Biochemist: The target is a protein phosphatase 2C-like protein from Gammaproteobacteria: MNDTAPILVASRTDTGHVRSHNEDAIGNDPHLGVVVLADGMGGYSSGEVASQIAVNTILDELQRVLPGLNPGELDPELGYTRQTMAVREAILRANHKIYQAAQQDTRHAGMGTTLVMAAFHGNQVTIAHVGDSRLYRMRDRRLEQLTTDHTLIQELVDHGYYNREEARTAQNKNLVTRALGIEPSVAVDVLEGLALPGDVYLLCSDGLNDMIDDSTIERTLLEAAPDIEAAAERLVERALNSGGRDNVSVVLTRVLDTHPKDLPWYKRITKILKRS

The starting minibinder is: MTFEEITSRMTKKELHESFVSNSRELGIIHKGGEEGFLEDMEKVRKWPREEIKKQVLVQLKKIDRANQ

A model of the two together, with the target as the first chain:
Amino acid sequence: MNDTAPILVASRTDTGHVRSHNEDAIGNDPHLGVVVLADGMGGYSSGEVASQIAVNTILDELQRVLPGLNPGELDPELGYTRQTMAVREAILRANHKIYQAAQQDTRHAGMGTTLVMAAFHGNQVTIAHVGDSRLYRMRDRRLEQLTTDHTLIQELVDHGYYNREEARTAQNKNLVTRALGIEPSVAVDVLEGLALPGDVYLLCSDGLNDMIDDSTIERTLLEAAPDIEAAAERLVERALNSGGRDNVSVVLTRVLDTHPKDLPWYKRITKILKRS
Amino acid sequence: MTFEEITSRMTKKELHESFVSNSRELGIIHKGGEEGFLEDMEKVRKWPREEIKKQVLVQLKKIDRANQ
């Protein structure tokens, strides 16, 4: 059996000190190479329904589809990999299910969720998101946010009215411009890249990054390296100690080396070229 | 007239009203639902005029792109 997982996963979630319920949802399938985080929104527990639908739908869909895809295989018309197209389609299906659930039950009217996820397949990573939950990558001891928040504040940054510090301290952080479940369709941001062994990816809800800044996140990851379980625990602890005003969730992944060592060199080269 | 010129001529009350109506037209989502939206809009009423104006400018540009 070739069942070596492409990633190692560690995760933590906490309701925080102020909220009465945790409306964040986390999911992962380390063997499939998928990690998912959703930050639910809406009154009276509807947010946790939305976030759970998103995580479950996406994991179920990708468990069906991803094993049948060749790593790095391109969609012939769109130029994205087939895995990226599958991720996008899974998110759109999740959007549809949440929207339908909200239409069929007035208790859930207006419910929605953010989504951030990564799918690691071969040496490729697909990153996708909707909303203001974030994905960061740690590579070569440097933390970089790879997602761009779908918020009104981010629009101000993009148009040159705010810098990053002004955005960080802005008062209207709860205004997102995209979420799953609000409308029948949604625009999903996707990013493709190479996943290098030793990379660490951090997915988080805004309960983390509203409480601690990027330099603190980076320092925490460096201090705990290579122990991503300790890193996840410390990140949440530092967010709680800095206020814990919202639900806090983190998912950390470390990219593992899945290169088969017993292949002759010429088969390894052929396999790499076919992927690109 | 540019959006900058238009918004420079608006009173603070007009800018706040525009911010609210533009948020609804754009389908801006508040994480706390309708109650949270209304609560935040009351807080925005107390902002400096120039901060409200920045928000309205971005919203008007976004609405304009959506109508093209």

Structural biologist: Every structure and binding outcome here comes from computation rather than experiment.

Biochemist: Does predicted binding get worse or better with phenylalanine in place of the binder's Trp47?

Structural biologist: Better, most likely. Both rings pack from this loop against the target's Gln171 and Asn172. In the mutant, binder Asp40 and Val44 also reach Asn172, and binder Met41 meets target Leu175, although binder Ile29 leaves target Arg178. The smaller ring may let its neighbours settle closer. This becomes the template, the best design so far and the basis for further edits.

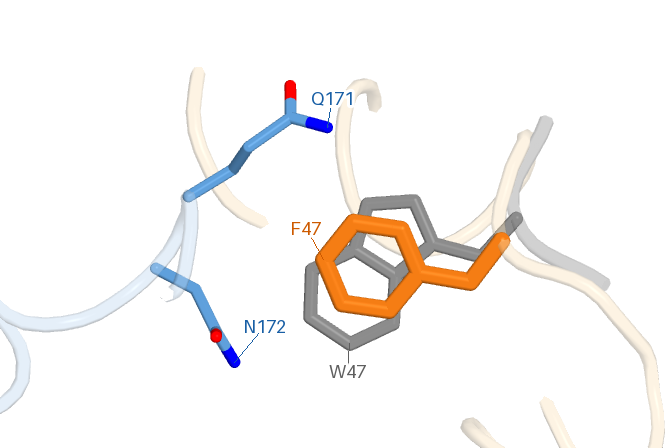
Phenylalanine (orange) in place of Trp47 (gray), with target Gln171 and Asn172 in blue. The close-ups each come from a single predicted structure, whose polar contacts are dashed; a bond that most other predictions lack is treated as absent in the text.

Biochemist: Could tyrosine in place of Ile29 boost the predicted affinity?

Structural biologist: No, it likely reduces it. Either loop residue lies against target Met41 and Ile182 and forms a backbone hydrogen bond with target Val176. Tyrosine even adds a hydrogen bond to the backbone of target Gly110, so the contacts don't explain the decline.

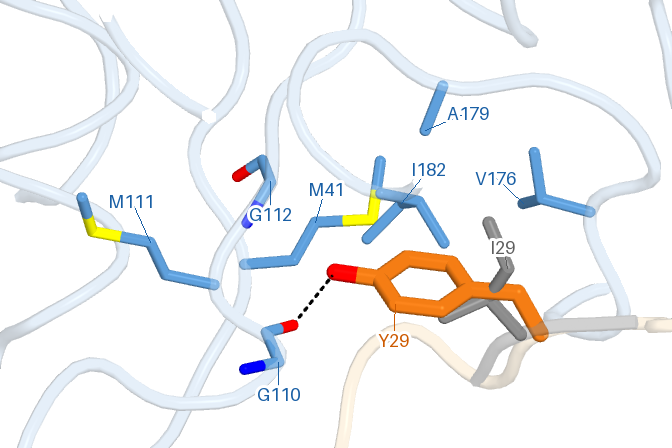
Tyrosine in place of Ile29, with target Met41, Gly110, Val176 and Ile182.

Biochemist: Should I expect leucine in place of His30 to boost binding?

Structural biologist: No, expect a steep decline. The loop histidine rests against target Asn174 and Leu175, whereas the mutant cannot be placed reliably on the target. Histidine's flat, polar ring may suit that spot in a way a branched hydrocarbon cannot.

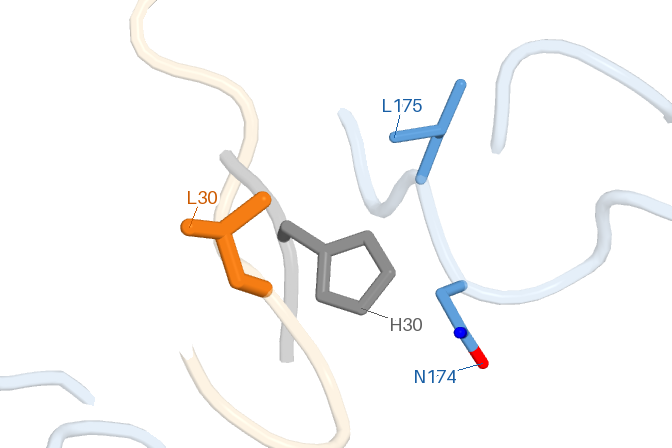
Leucine in place of His30, with target Asn174 and Leu175.

Biochemist: Where does the mutant with arginine in place of Val58 land relative to the template?

Structural biologist: Far below it, by prediction. Valine, on helix 4, nestles among target Glu155, Leu156, His159 and Tyr161. With arginine, no dependable bound arrangement emerges. A long, charged side chain probably fits this niche poorly, even with a glutamate nearby.

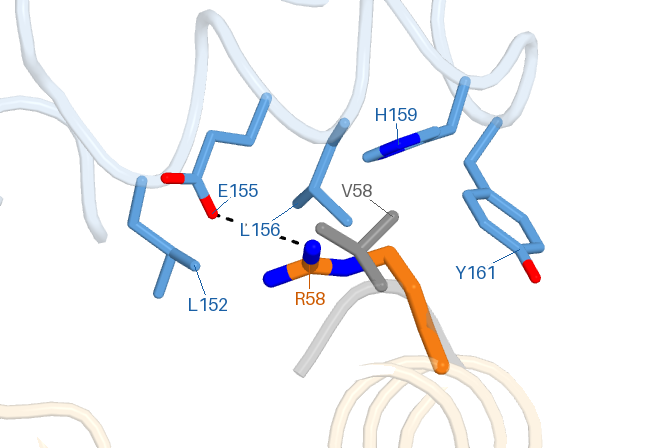
Arginine in place of Val58, with target Glu155, Leu156, His159 and Tyr161.

Biochemist: Is modelled binding worse or better with histidine in place of Lys43?

Structural biologist: Worse, most likely. The lysine on helix 3 only grazes target Gln171, and histidine makes no lasting contact. That small loss explains little, though histidine's weaker tendency to form helices may contribute.

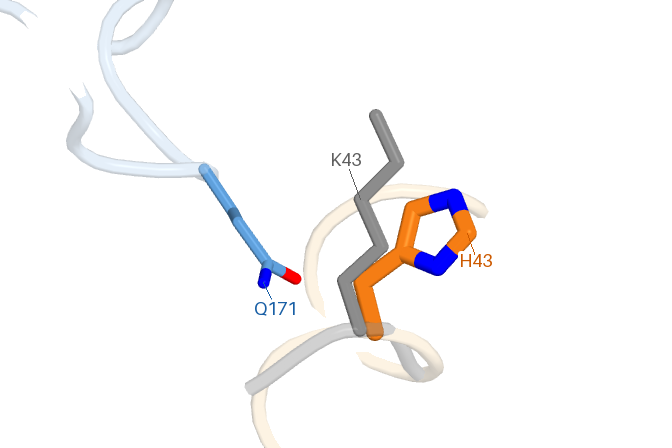
Histidine in place of Lys43, with target Gln171.

Biochemist: Could methionine in place of Glu51 raise the computed affinity?

Structural biologist: No, it likely lowers it sharply. This helix 4 glutamate hydrogen-bonds to target Tyr162, and the mutant's position on the target is uncertain. Methionine has similar reach but no carboxylate, which suggests that the polar link matters.

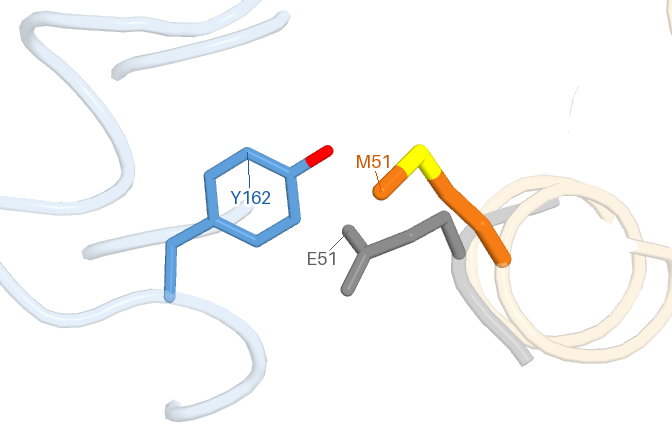
Methionine in place of Glu51, with target Tyr162.

Biochemist: Should I expect a boost from phenylalanine in place of Lys61?

Structural biologist: Yes, a boost is predicted. On helix 4, lysine's hydrogen bond to target Tyr161 gives way to packing against target His159, while binder Ile28 loses touch with target Leu152. Ring against ring may be worth more than a hydrogen bond from a flexible lysine. The edit joins Phe47 in the template.

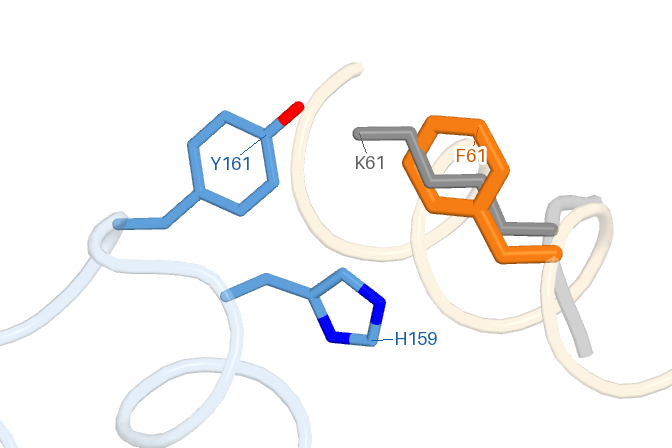
Phenylalanine in place of Lys61, with target His159 and Tyr161.

Biochemist: Where does tyrosine in place of Glu51 land against that template?

Structural biologist: Far below it in the predictions. Tyrosine packs against target Ile153, Leu156, Tyr162 and Asn172 and hydrogen-bonds to Asn172, while contacts shift around binder Ile29, Lys31 and Asp40. But the hydrogen bond to Tyr162 is gone. As with methionine, losing the carboxylate seems costly, and extra packing doesn't make up for it.

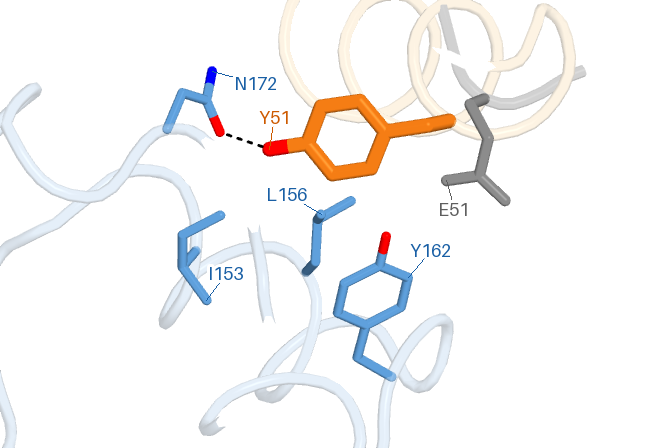
Tyrosine in place of Glu51, with target Ile153, Leu156, Tyr162 and Asn172.

Biochemist: Does phenylalanine in place of Ile28 make predicted binding worse or better?

Structural biologist: Worse, most likely. This loop isoleucine touches target Leu175 and Thr177. Phenylalanine keeps Thr177 but trades Leu175 for target Leu152. Binder Phe37 picks up Leu175 and binder Ile29 reaches target Arg178, apparently without repaying the trade.

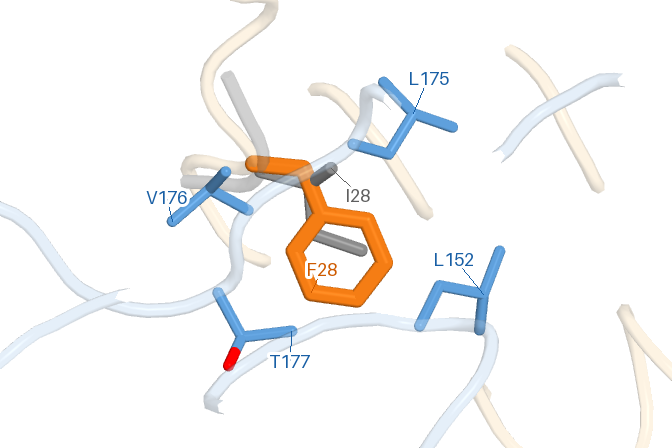
Phenylalanine in place of Ile28, with target Leu152, Leu175 and Thr177.

Biochemist: Could leucine in place of His30 boost affinity now that the template carries Phe61?

Structural biologist: No, a large drop is predicted again. Histidine's packing against target Asn174 and Leu175 gives way to a complex too uncertain to interpret. The need for histidine seems unaffected by the change on helix 4.

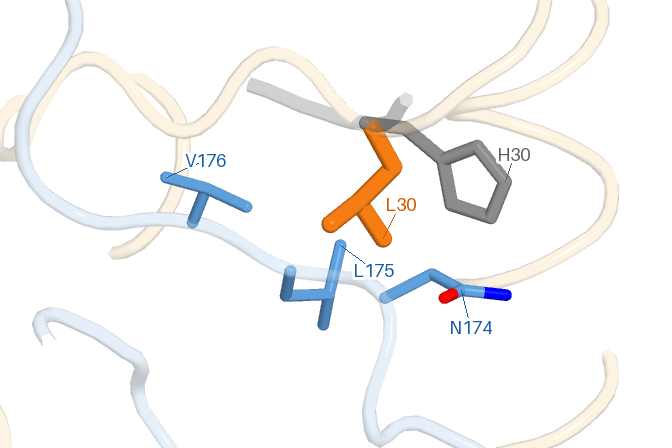
Leucine in place of His30, laid onto the earlier design's pose, with target Asn174, Leu175 and Val176.

Biochemist: Should I expect histidine in place of Gly32 to strengthen binding?

Structural biologist: Yes, expect a gain. The loop glycine has no persistent partner, whereas histidine hydrogen-bonds to target Arg19. Binder Asp40 also gains packing against target Leu175. An uncharged histidine can accept a hydrogen bond from arginine, plausibly giving the loop another anchor. The template takes this edit too.

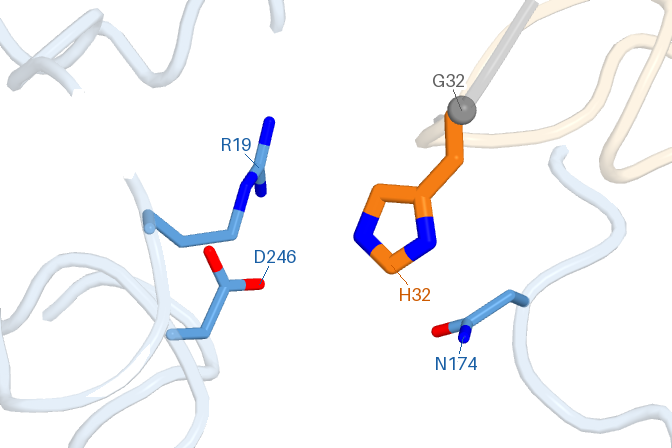
Histidine in place of Gly32, with target Arg19, Asn174 and Asp246.

Biochemist: With His32 present, where does tyrosine in place of Ile29 land?

Structural biologist: Below the template, as modelled. Like isoleucine, it packs against target Met41, Val176 and Ile182 and keeps the backbone hydrogen bond to Val176. Again, the contacts leave the decline unexplained.

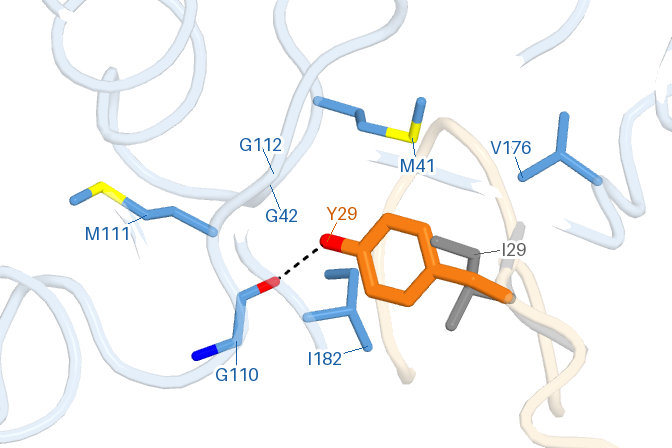
Tyrosine in place of Ile29, with target Met41, Val176 and Ile182.

Biochemist: Does computed binding get worse or better with valine in place of Ser23?

Structural biologist: Worse, most likely. Serine, on helix 2, makes no stable target contact, and valine just brushes target Leu152 and Leu175. Binder Phe19 and Glu51 gain packing, but binder Asp40 and Met41 lose Leu175, and binder Lys43 loses target Gln171. The added bulk may nudge helix 3 away.

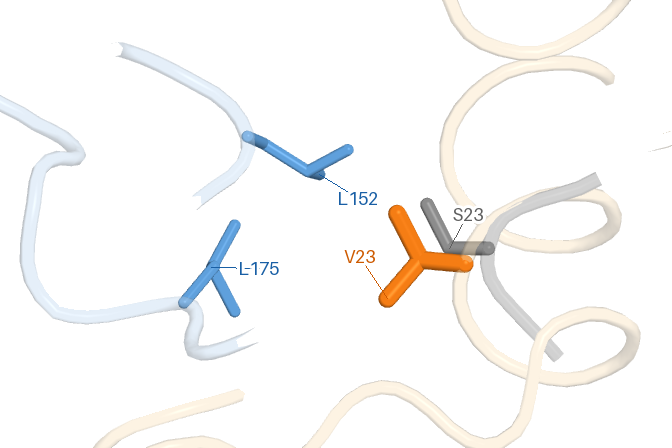
Valine in place of Ser23, with target Leu152 and Leu175.

Biochemist: Could phenylalanine in place of Ile28 boost this template's predicted affinity?

Structural biologist: No, it likely reduces it. The ring again keeps target Thr177 and swaps target Leu175 for Leu152, and this time binder Asp40 and Met41 lose Leu175 as well. Both mutants suggest that isoleucine's shape is better suited to holding that leucine.

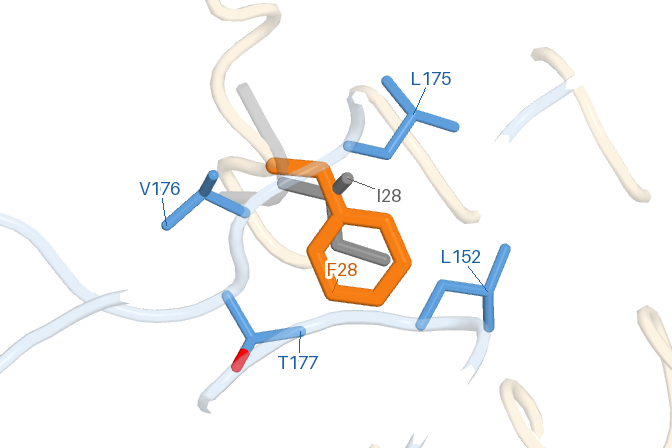
Phenylalanine in place of Ile28, with target Leu152, Leu175, Val176 and Thr177.

Biochemist: Should I expect tyrosine in place of His30 to boost binding?

Structural biologist: No, expect a large decline. Tyrosine keeps histidine's contact with target Leu175 but not with Asn174. Binder Ile28 also loses target Thr177 and binder Met41 loses Leu175, despite new packing by binder Ile29 and Gln59. Taken with leucine, this suggests that neither hydrophobicity nor a larger ring replaces histidine's particular fit.

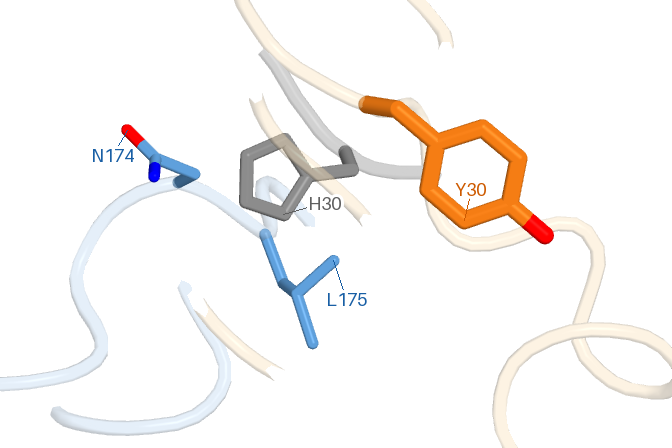
Tyrosine in place of His30, with target Asn174 and Leu175.

Biochemist: Where does isoleucine in place of Leu57 land relative to the template?

Structural biologist: About on par, by prediction. Leucine on helix 4 skims target Tyr161, and isoleucine packs against it. These similar side chains seem interchangeable here, and the template keeps leucine.

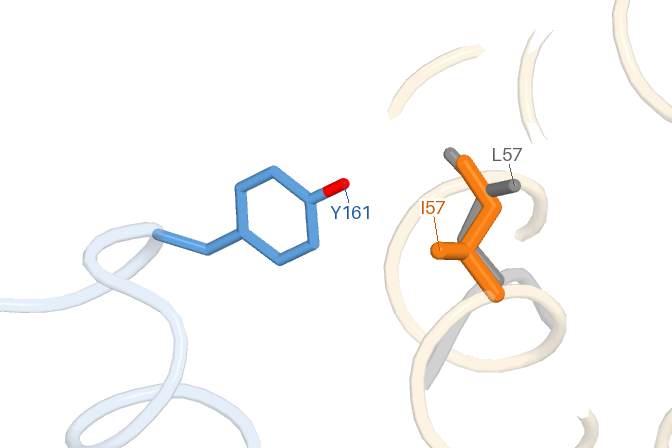
Isoleucine in place of Leu57, with target Tyr161.

Biochemist: Which design comes out best overall?

Structural biologist: The one carrying Phe47, Phe61 and His32. It is predicted to bind far better than the start, with a confidently modelled interface: MTFEEITSRMTKKELHESFVSNSRELGIIHKHGEEGFLEDMEKVRKFPREEIKKQVLVQLFKIDRANQ

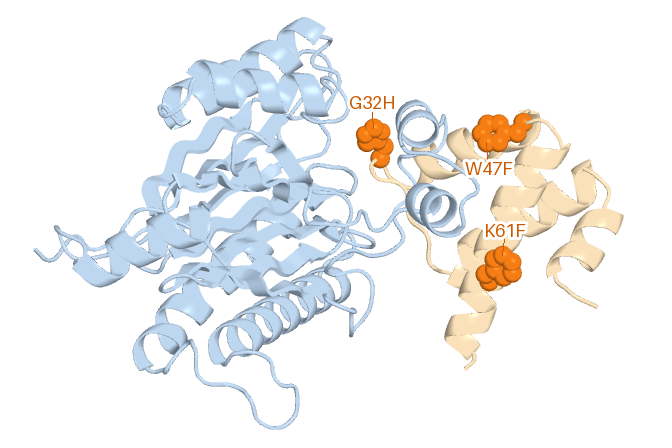
The final complex, with the target pale blue, the binder pale orange and side chains that differ from the start as orange spheres.

Biochemist: So what does this target want from a binder?

Structural biologist: The predictions favor a binder loop lying along target residues 174 to 177, with branched hydrophobic side chains at Ile28 and Ile29, histidine at 30, and His32 reaching target Arg19. Binder Ile29 and Lys31 pair their backbones with target Val176 and Asn174. Lys31 also forms salt bridges with target Asp39, Asp132 and Asp206, so a positive charge looks important there, although no mutant tests it.

On the binder's helix 4, they favor Glu51 for its hydrogen bond to target Tyr162, compact Val58 against target Leu156 and its neighbours, and aromatic Phe61 beside target His159. Binder Lys62 and Arg65, also untested, form salt bridges with target Glu155. In between, binder Phe47 and helix 3 cover target Gln171, Asn172 and Leu175, with phenylalanine preferred over tryptophan.

The predictions weigh most heavily against leucine or tyrosine at binder position 30, methionine or tyrosine at 51, and arginine at 58. They also disfavor phenylalanine at 28, tyrosine at 29, valine at 23 and histidine at 43. A bigger side chain that touches more of this target is not necessarily a better one.